# Fitting a minibinder to a Pseudomonas YafO family toxin

How does a small protein hold on to a surface where acidic side chains, exposed backbone and hydrophobic patches lie side by side? Charged and polar groups must trade water for suitable partners, while nonpolar groups need a close fit. This site on a Pseudomonas type II toxin-antitoxin system YafO family toxin poses both problems.

Target: MTAVVLSRKLTIDLSTQFGAAAPYDFASEFQLWKNGGIGYGDTFGKNSLFARPPELVRLGMEKVHLETQADTARWNSMMDQGVTDPNAYTSNRVLVYSRLGDMQYQPFLLLQILDPGHAFMQDPSKVATLALFHEMERAAFAKRVIGDNWVVAGMP

Starting binder: MTPKEILELQLAKARKKMQRIIAEKGDPKDFKPFKSMEDADKFEAKMKKLFDEAAKKKDEKAIEAVLEEVKKILKAMKKYLGFSPFSRKKQ

Here is the predicted structure of the unmutated complex.
Amino acid sequence: MTAVVLSRKLTIDLSTQFGAAAPYDFASEFQLWKNGGIGYGDTFGKNSLFARPPELVRLGMEKVHLETQADTARWNSMMDQGVTDPNAYTSNRVLVYSRLGDMQYQPFLLLQILDPGHAFMQDPSKVATLALFHEMERAAFAKRVIGDNWVVAGMP
Amino acid sequence: MTPKEILELQLAKARKKMQRIIAEKGDPKDFKPFKSMEDADKFEAKMKKLFDEAAKKKDEKAIEAVLEEVKKILKAMKKYLGFSPFSRKKQ
Repeated sequence: MTAVVLSRKLTIDLSTQFGAAAPYDFASEFQLWKNGGIGYGDTFGKNSLFARPPELVRLGMEKVHLETQADTARWNSMMDQGVTDPNAYTSNRVLVYSRLGDMQYQPFLLLQILDPGHAFMQDPSKVATLALFHEMERAAFAKRVIGDNWVVAGMP
Repeated sequence: MTPKEILELQLAKARKKMQRIIAEKGDPKDFKPFKSMEDADKFEAKMKKLFDEAAKKKDEKAIEAVLEEVKKILKAMKKYLGFSPFSRKKQ
């Protein structure tokens, strides 16, 4: 099963905004998306690797556009028209994540939702902070004890 | 993920969406695929049965057809519900 872990920040952000089940639901939605179990116009849209700066590229950081209330009507219209190009499904709310390829189970680390995403990514100091945050979360997860408050799916 | 794992997550998502349709829309008389949780339960059982039969025969095309059928239902539910956050706080 595709392994997923949420950063502790993302867990808190989703829980606070959408309730206690939201982090677990988001992990399972991500699992389905990565395996083609849901369509492009459902929750997840355009996905790409960061092309810059080097610190995010080195981490293998990826970004995927998330469906928002503002984009839903357009995304549904494109789904009705049979648009299969995932790059058509765009938004300004972006999940940033990476795959922790050196770890057992090679989990995807779902790091943070950026909203507004484009303004965040244009700010070099926020991008540098994001890279540091990724490494702090990776190190903390590597040292976790089973029963800690990490949200995981597809792994112990 | 295995095709069986994908199916289980898809069906769990479909069940949650049907529960939300009933809770938010009341009687879902104009949601054509299902009119009740009973219809959704019957669909789930049928998809599991078809999957098990296809898996026993190692019929990969039939397995893919089952997963695709559930994706069609999930798409219909998404369009019927409109925008829906990943989970909902109780009102």

All structures and binding changes here are a computational model's predictions, not observations. The 91-residue binder meets the target through its first and third helices and terminal loops. Each step makes substitutions in the current lead, the best binder so far.

## Step 1: lysine 79 to glutamate, phenylalanine 83 to lysine

Lys79, in helix 3, forms a salt bridge with target Asp80, while loop residue Phe83 rests against target Glu67, Thr68, Gln69 and Thr72. The pair is predicted to be very harmful and is dropped. No reliable bound arrangement emerges; charge repulsion and lost aromatic packing are both plausible causes.

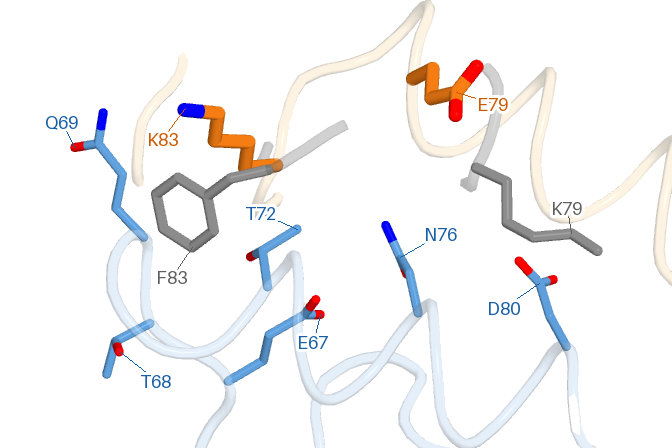
Lysine 79 to glutamate and phenylalanine 83 to lysine near target Glu67 and Asp80, with old side chains gray, new ones orange and target residues blue. In every panel, a dashed line is a polar contact in that particular model; a bond that most other predictions lack is treated as absent in the text.

## Step 2: methionine 1 to leucine, leucine 9 to tyrosine, phenylalanine 86 to tyrosine

Met1 lies against the target's N-terminus, Gln31 and Asn35. Leu9, in helix 1, contacts target Gln31 and Leu32, and loop residue Phe86 meets target Phe26. This variant is a much poorer predicted binder. The model cannot place it confidently, though the tyrosine hydroxyls may be costly to bury.

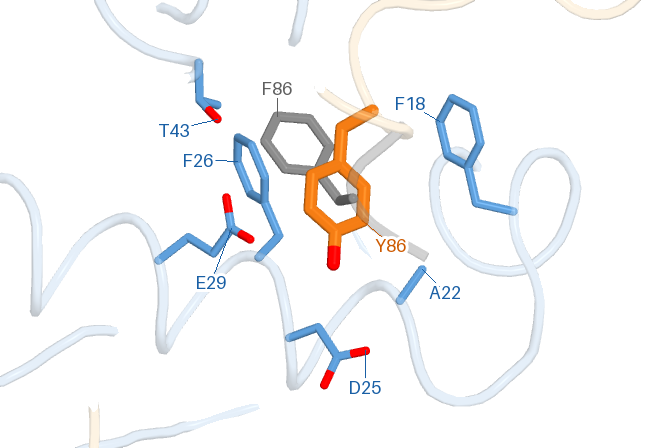
Phenylalanine 86 to tyrosine, with target Phe18, Ala22 and Phe26.

## Step 3: methionine 1 to tyrosine, phenylalanine 83 to threonine, arginine 88 to methionine

Met1 and Phe83 hold their original contacts, and Arg88, in the tail, grazes target Phe18. The combination is computed to be strongly unfavorable. Tyr1 keeps only target Met1, while Thr83 and Met88 make glancing contacts, suggesting that packing suffers at both ends.

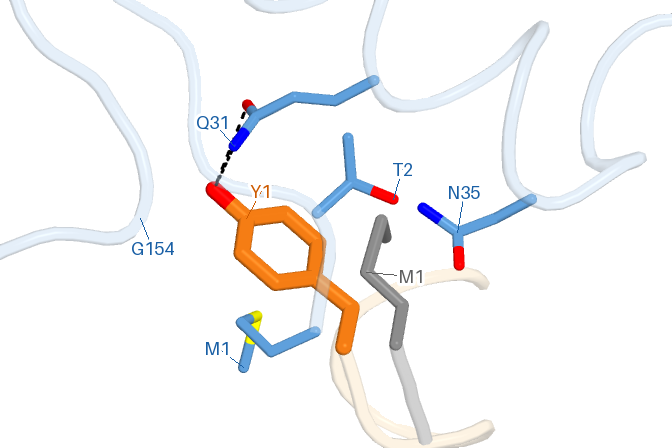
Methionine 1 to tyrosine, with target Met1, Thr2, Gln31 and Asn35.

## Step 4: glutamate 5 to methionine, lysine 71 to threonine

Glu5, in helix 1, touches target Met1. Lys71, in helix 3, hydrogen-bonds to the target's Gly36 backbone and lies along its Gly37 and Ile38. The result is a far poorer predicted binder. Met5 only brushes the target, and Thr71 has no lasting contact, probably because it is too short.

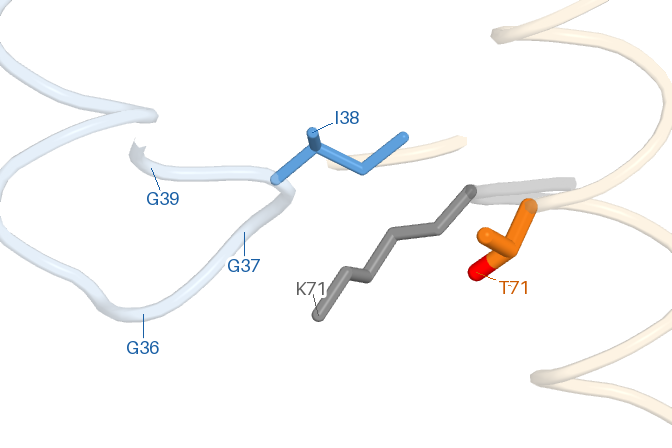
Lysine 71 to threonine, with target Gly36, Gly37 and Ile38.

## Step 5: glutamine 10 to glutamate, lysine 13 to serine

In helix 1, Gln10 hydrogen-bonds to the target's Gly37 backbone, while Lys13 pairs with target Glu29 and contacts Ile38. These substitutions are predicted to be very harmful, so the starting binder remains the current lead. Ser13 hydrogen-bonds to Glu29 but gives up the packing. Glu10 loses the backbone bond, perhaps because glutamate lacks glutamine's donor group.

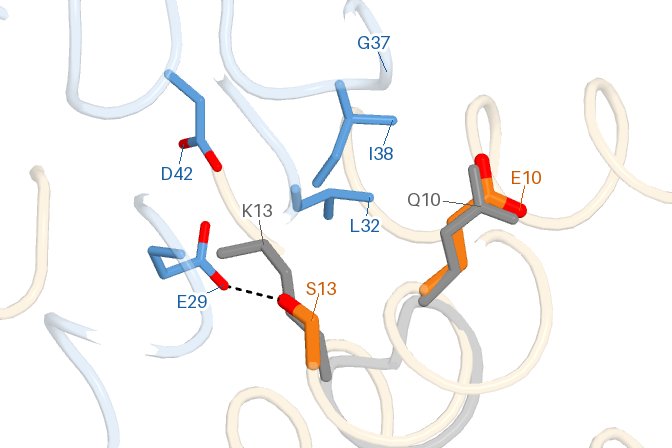
Glutamine 10 to glutamate and lysine 13 to serine, with target Glu29, Leu32 and Gly37.

## Step 6: lysine 13 to leucine, leucine 67 to lysine

Lys13 holds its salt bridge to target Glu29, whereas Leu67, in helix 3, has no stable partner. The pair is predicted to be helpful and gives the new current lead. Leu13 nestles against target Glu29 and Leu32, Lys67 skims target Asn35 and Gly36, and binder Ser84 gains a backbone hydrogen bond to target Glu67. Nonpolar bulk may matter more than charge at position 13, although neither substitution is tested alone.

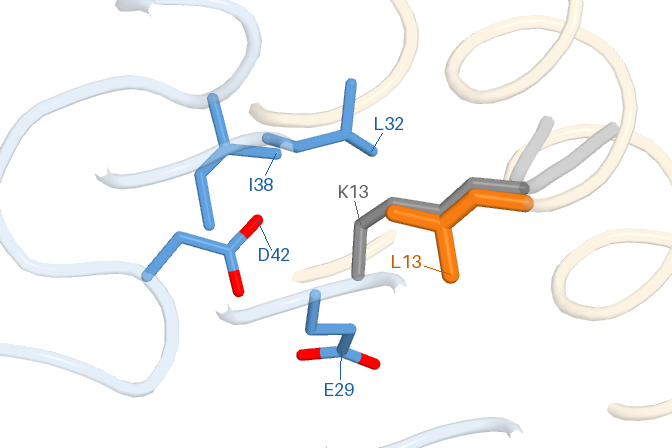
Lysine 13 to leucine, with target Glu29, Leu32 and Ile38.

## Step 7: lysine 71 to arginine, lysine 78 to histidine

Lys71 bonds to the target's Gly36 backbone. Lys78, also in helix 3, forms a salt bridge with target Glu67, hydrogen-bonds to Gly41 and Asn76, and contacts Asp42 and Met79. The change is computed to be highly unfavorable. Arg71 loses the Gly36 bond, and His78 makes hydrogen bonds but no salt bridge. Lysine's particular reach and compact charge may suit both places.

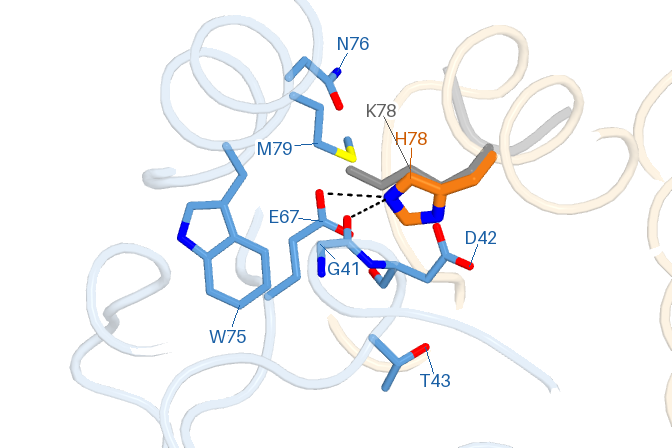
Lysine 78 to histidine, with target Gly41, Asp42, Glu67 and Asn76.

## Step 8: glutamate 5 to aspartate, lysine 16 to glutamate

Glu5 touches target Met1, and Lys16, in helix 1, pairs with target Asp25. The variant is a much poorer predicted binder. Neither new residue keeps a steady contact, and Asp25 probably repels the reversed charge.

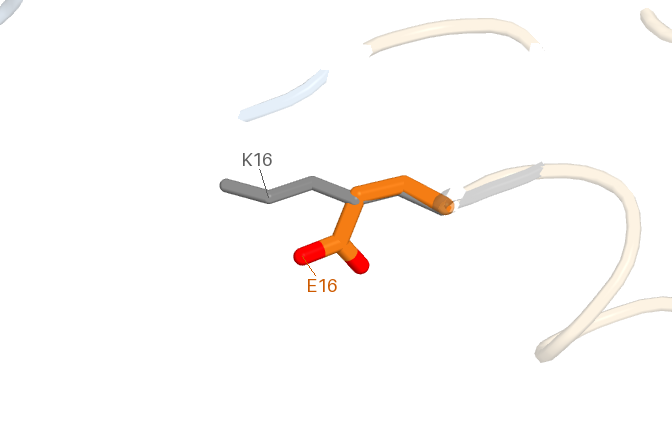
Lysine 16 to glutamate, with the old binder overlaid on the new pose and no target residue near enough to draw.

## Step 9: serine 87 to valine

Ser87, in the tail, sits against target Glu67 and Thr68. This substitution is computed to be favorable and joins the current lead. Val87 keeps both contacts and adds target Gln69. As the only change, it earns the credit, probably because its branched side chain covers the nonpolar parts of these polar residues.

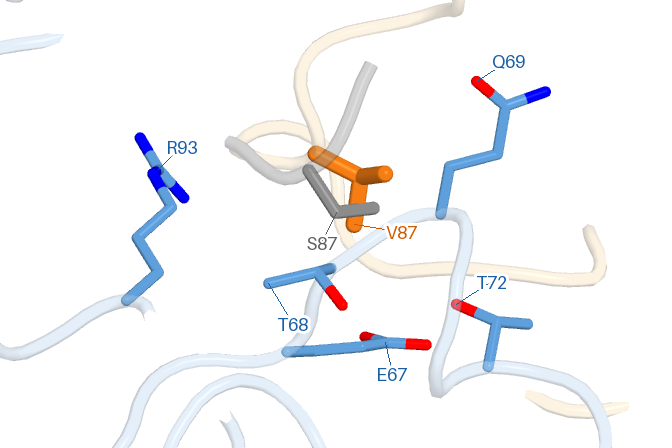
Serine 87 to valine, with target Glu67, Thr68 and Gln69.

## Step 10: leucine 9 to phenylalanine, lysine 67 to valine, phenylalanine 86 to asparagine

Leu9 contacts target Gln31 and Leu32, and Lys67 skims target Asn35 and Gly36. Phe86 now spans target Phe18, Ala22, Asp25, Phe26, Glu29 and Thr43, with a backbone bond to Arg93. The set is predicted to be very harmful. Phe9 keeps only Leu32, while Val67 and Asn86 disengage. Asparagine seems a poor match for this partly aromatic pocket.

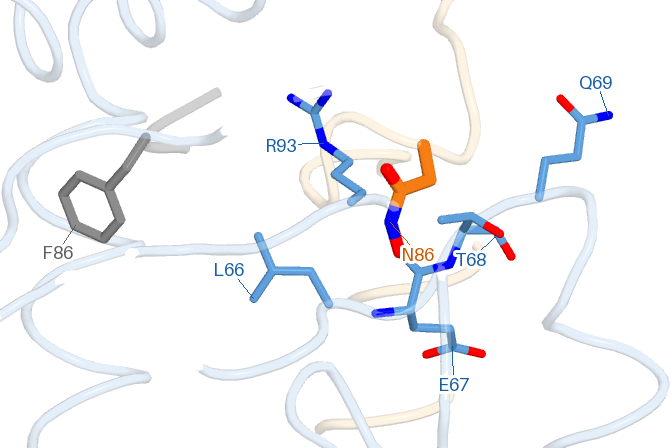
Phenylalanine 86 to asparagine, with the old binder overlaid on the new pose near target Glu67 and Arg93.

## Step 11: glutamate 5 to methionine, lysine 71 to histidine, valine 87 to tyrosine

Glu5 touches target Met1, Lys71 follows target Gly36 to Ile38, and Val87 covers target Glu67 to Gln69. Together the substitutions are computed to be strongly unfavorable. Met5 retains its contact, but His71 trades the Gly36 bond for one to target Asp42. Tyr87 moves to target Glu29, suggesting that the large ring displaces the tail.

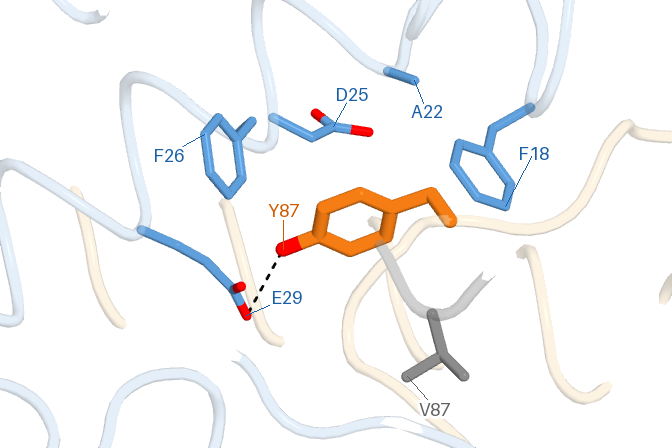
Valine 87 to tyrosine, with the old binder overlaid on the new pose near target Phe26 and Glu29.

## Step 12: lysine 16 to arginine, proline 85 to leucine, arginine 88 to proline

Lys16 pairs with target Asp25. In the tail, Pro85 grazes target Phe18 and Glu29, and Arg88 grazes target Gln17, Phe18 and Gln69. This variant is a better predicted binder and becomes the current lead. Arg16 preserves the salt bridge, Leu85 stays peripheral, and Pro88 settles against target Gln17, Phe18 and Arg93. Proline may add packing and stiffen the tail, but its contribution is not isolated.

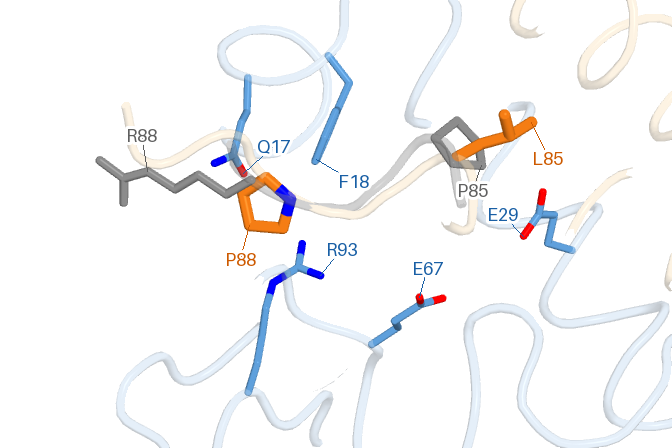
Proline 85 to leucine and arginine 88 to proline, with target Gln17, Phe18 and Arg93.

## Step 13: glutamate 5 to arginine, lysine 78 to alanine, phenylalanine 86 to methionine

Glu5 now only brushes target Met1, Lys78 holds its polar network, and Phe86 occupies its pocket. The trio is predicted to be severely harmful. Arg5 contacts target Met1, but Ala78 retains only target Asp42. Met86 reaches target Leu14 while losing Asp25, Glu29 and the Arg93 bond. The extra nonpolar contact apparently cannot offset these losses.

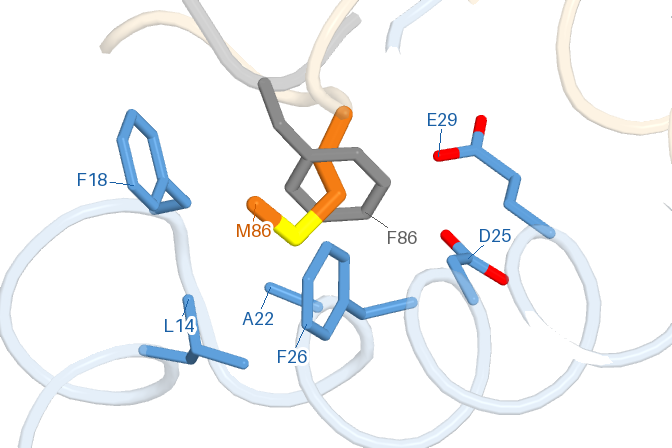
Phenylalanine 86 to methionine, with target Leu14, Phe18, Ala22 and Phe26.

## Step 14: glutamine 10 to arginine, lysine 17 to arginine, lysine 79 to arginine

Gln10 contacts target Leu32 and Gly37. Lys17, in helix 1, pairs with target Asp42, and Lys79 with target Asp80. The outcome is a far poorer predicted binder. Both salt bridges survive, and Arg17 adds one to target Glu29. However, Arg10 leaves Leu32 and binder Lys71 loses its Gly36 bond, so the bulkier side chains may disturb the fit.

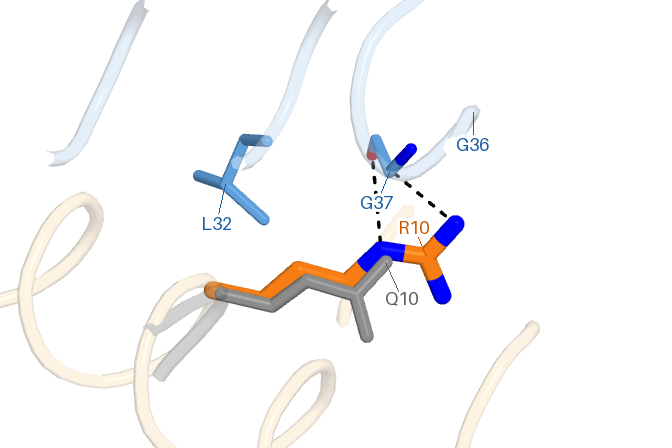
Glutamine 10 to arginine, with target Leu32, Gly36 and Gly37.

## Step 15: leucine 74 to glutamine, lysine 78 to tyrosine, phenylalanine 86 to leucine

Leu74, in helix 3, lightly touches target Gly37, Ile38 and Asp42, while Lys78 and Phe86 keep their extensive contacts. The combination is computed to be highly unfavorable. With no dependable model of the complex, removing the charge at 78 and the ring at 86 are only suspected causes.

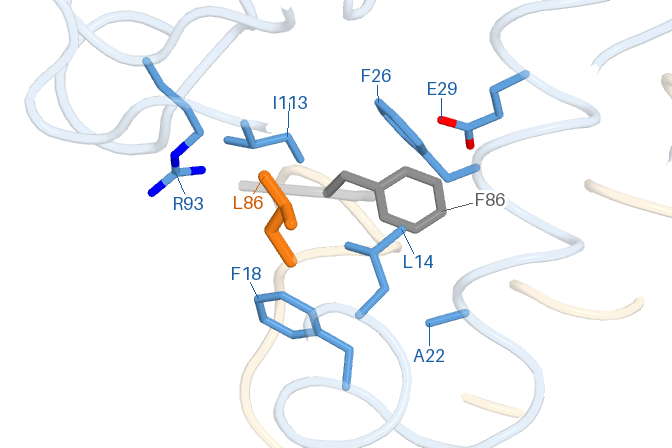
Phenylalanine 86 to leucine, with target Phe18, Ala22 and Phe26.

## Step 16: methionine 1 to leucine, glutamine 91 to arginine

Met1 lies against target Thr2, Gln31 and Asn35, and the terminal Gln91 grazes target Gln69. The pair is predicted to be very harmful and is discarded. Leu1 keeps only Asn35, Arg91 finds no steady partner, and binder Lys75, Gly82 and Ser84 lose contacts. Why these distant positions are affected is unclear.

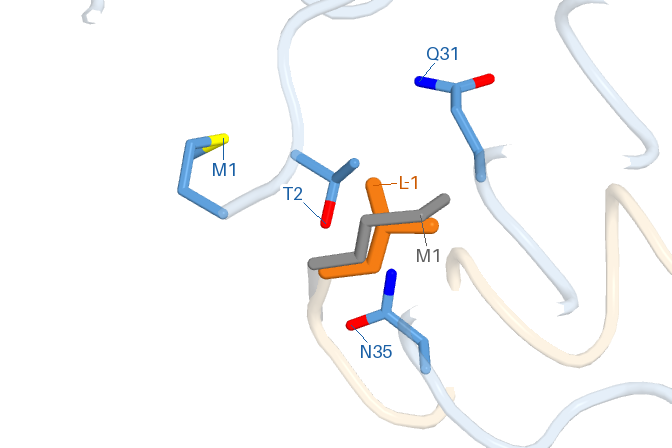
Methionine 1 to leucine, with target Thr2, Gln31 and Asn35.

## What this target wants from a binder

The best design comes from step 12 and is a far better predicted binder than the start, with a confidently modelled interface. It carries Leu13, Arg16, Lys67, Leu85, Val87 and Pro88.

Final binder: MTPKEILELQLALARRKMQRIIAEKGDPKDFKPFKSMEDADKFEAKMKKLFDEAAKKKDEKAIEAVKEEVKKILKAMKKYLGFSLFVPKKQ

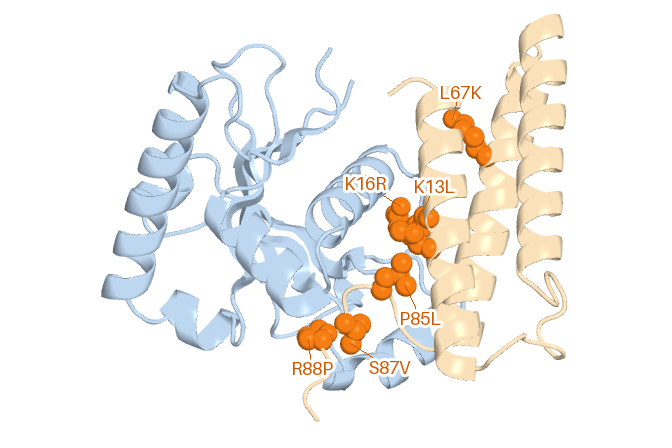
The final complex, with the target pale blue, the binder pale orange and side chains that differ from the start as orange spheres.

The predictions favor positive charges facing the target's acids: binder Arg16 at Asp25, Lys17 at Asp42, Lys78 at Glu67 and Lys79 at Asp80. They also favor hydrogen-bond donors of the right length, with binder Gln10 and Lys71 reaching the target's glycine loop.

Nonpolar packing completes the modelled interface. Binder Met1 lies by target Gln31 and Asn35, and Leu9 and Leu13 meet target Leu32. In the tail, Phe86 sits among target Phe18, Ala22 and Phe26, followed by compact Val87 against target Glu67 to Gln69 and Pro88 against target Phe18.

The predictions argue against acids at binder positions 10, 16 and 79, a large ring at 87, wholesale arginine swaps, and replacing Met1, Lys71, Lys78 or Phe86. These warnings all come from grouped substitutions, so each is an inference about the individual position.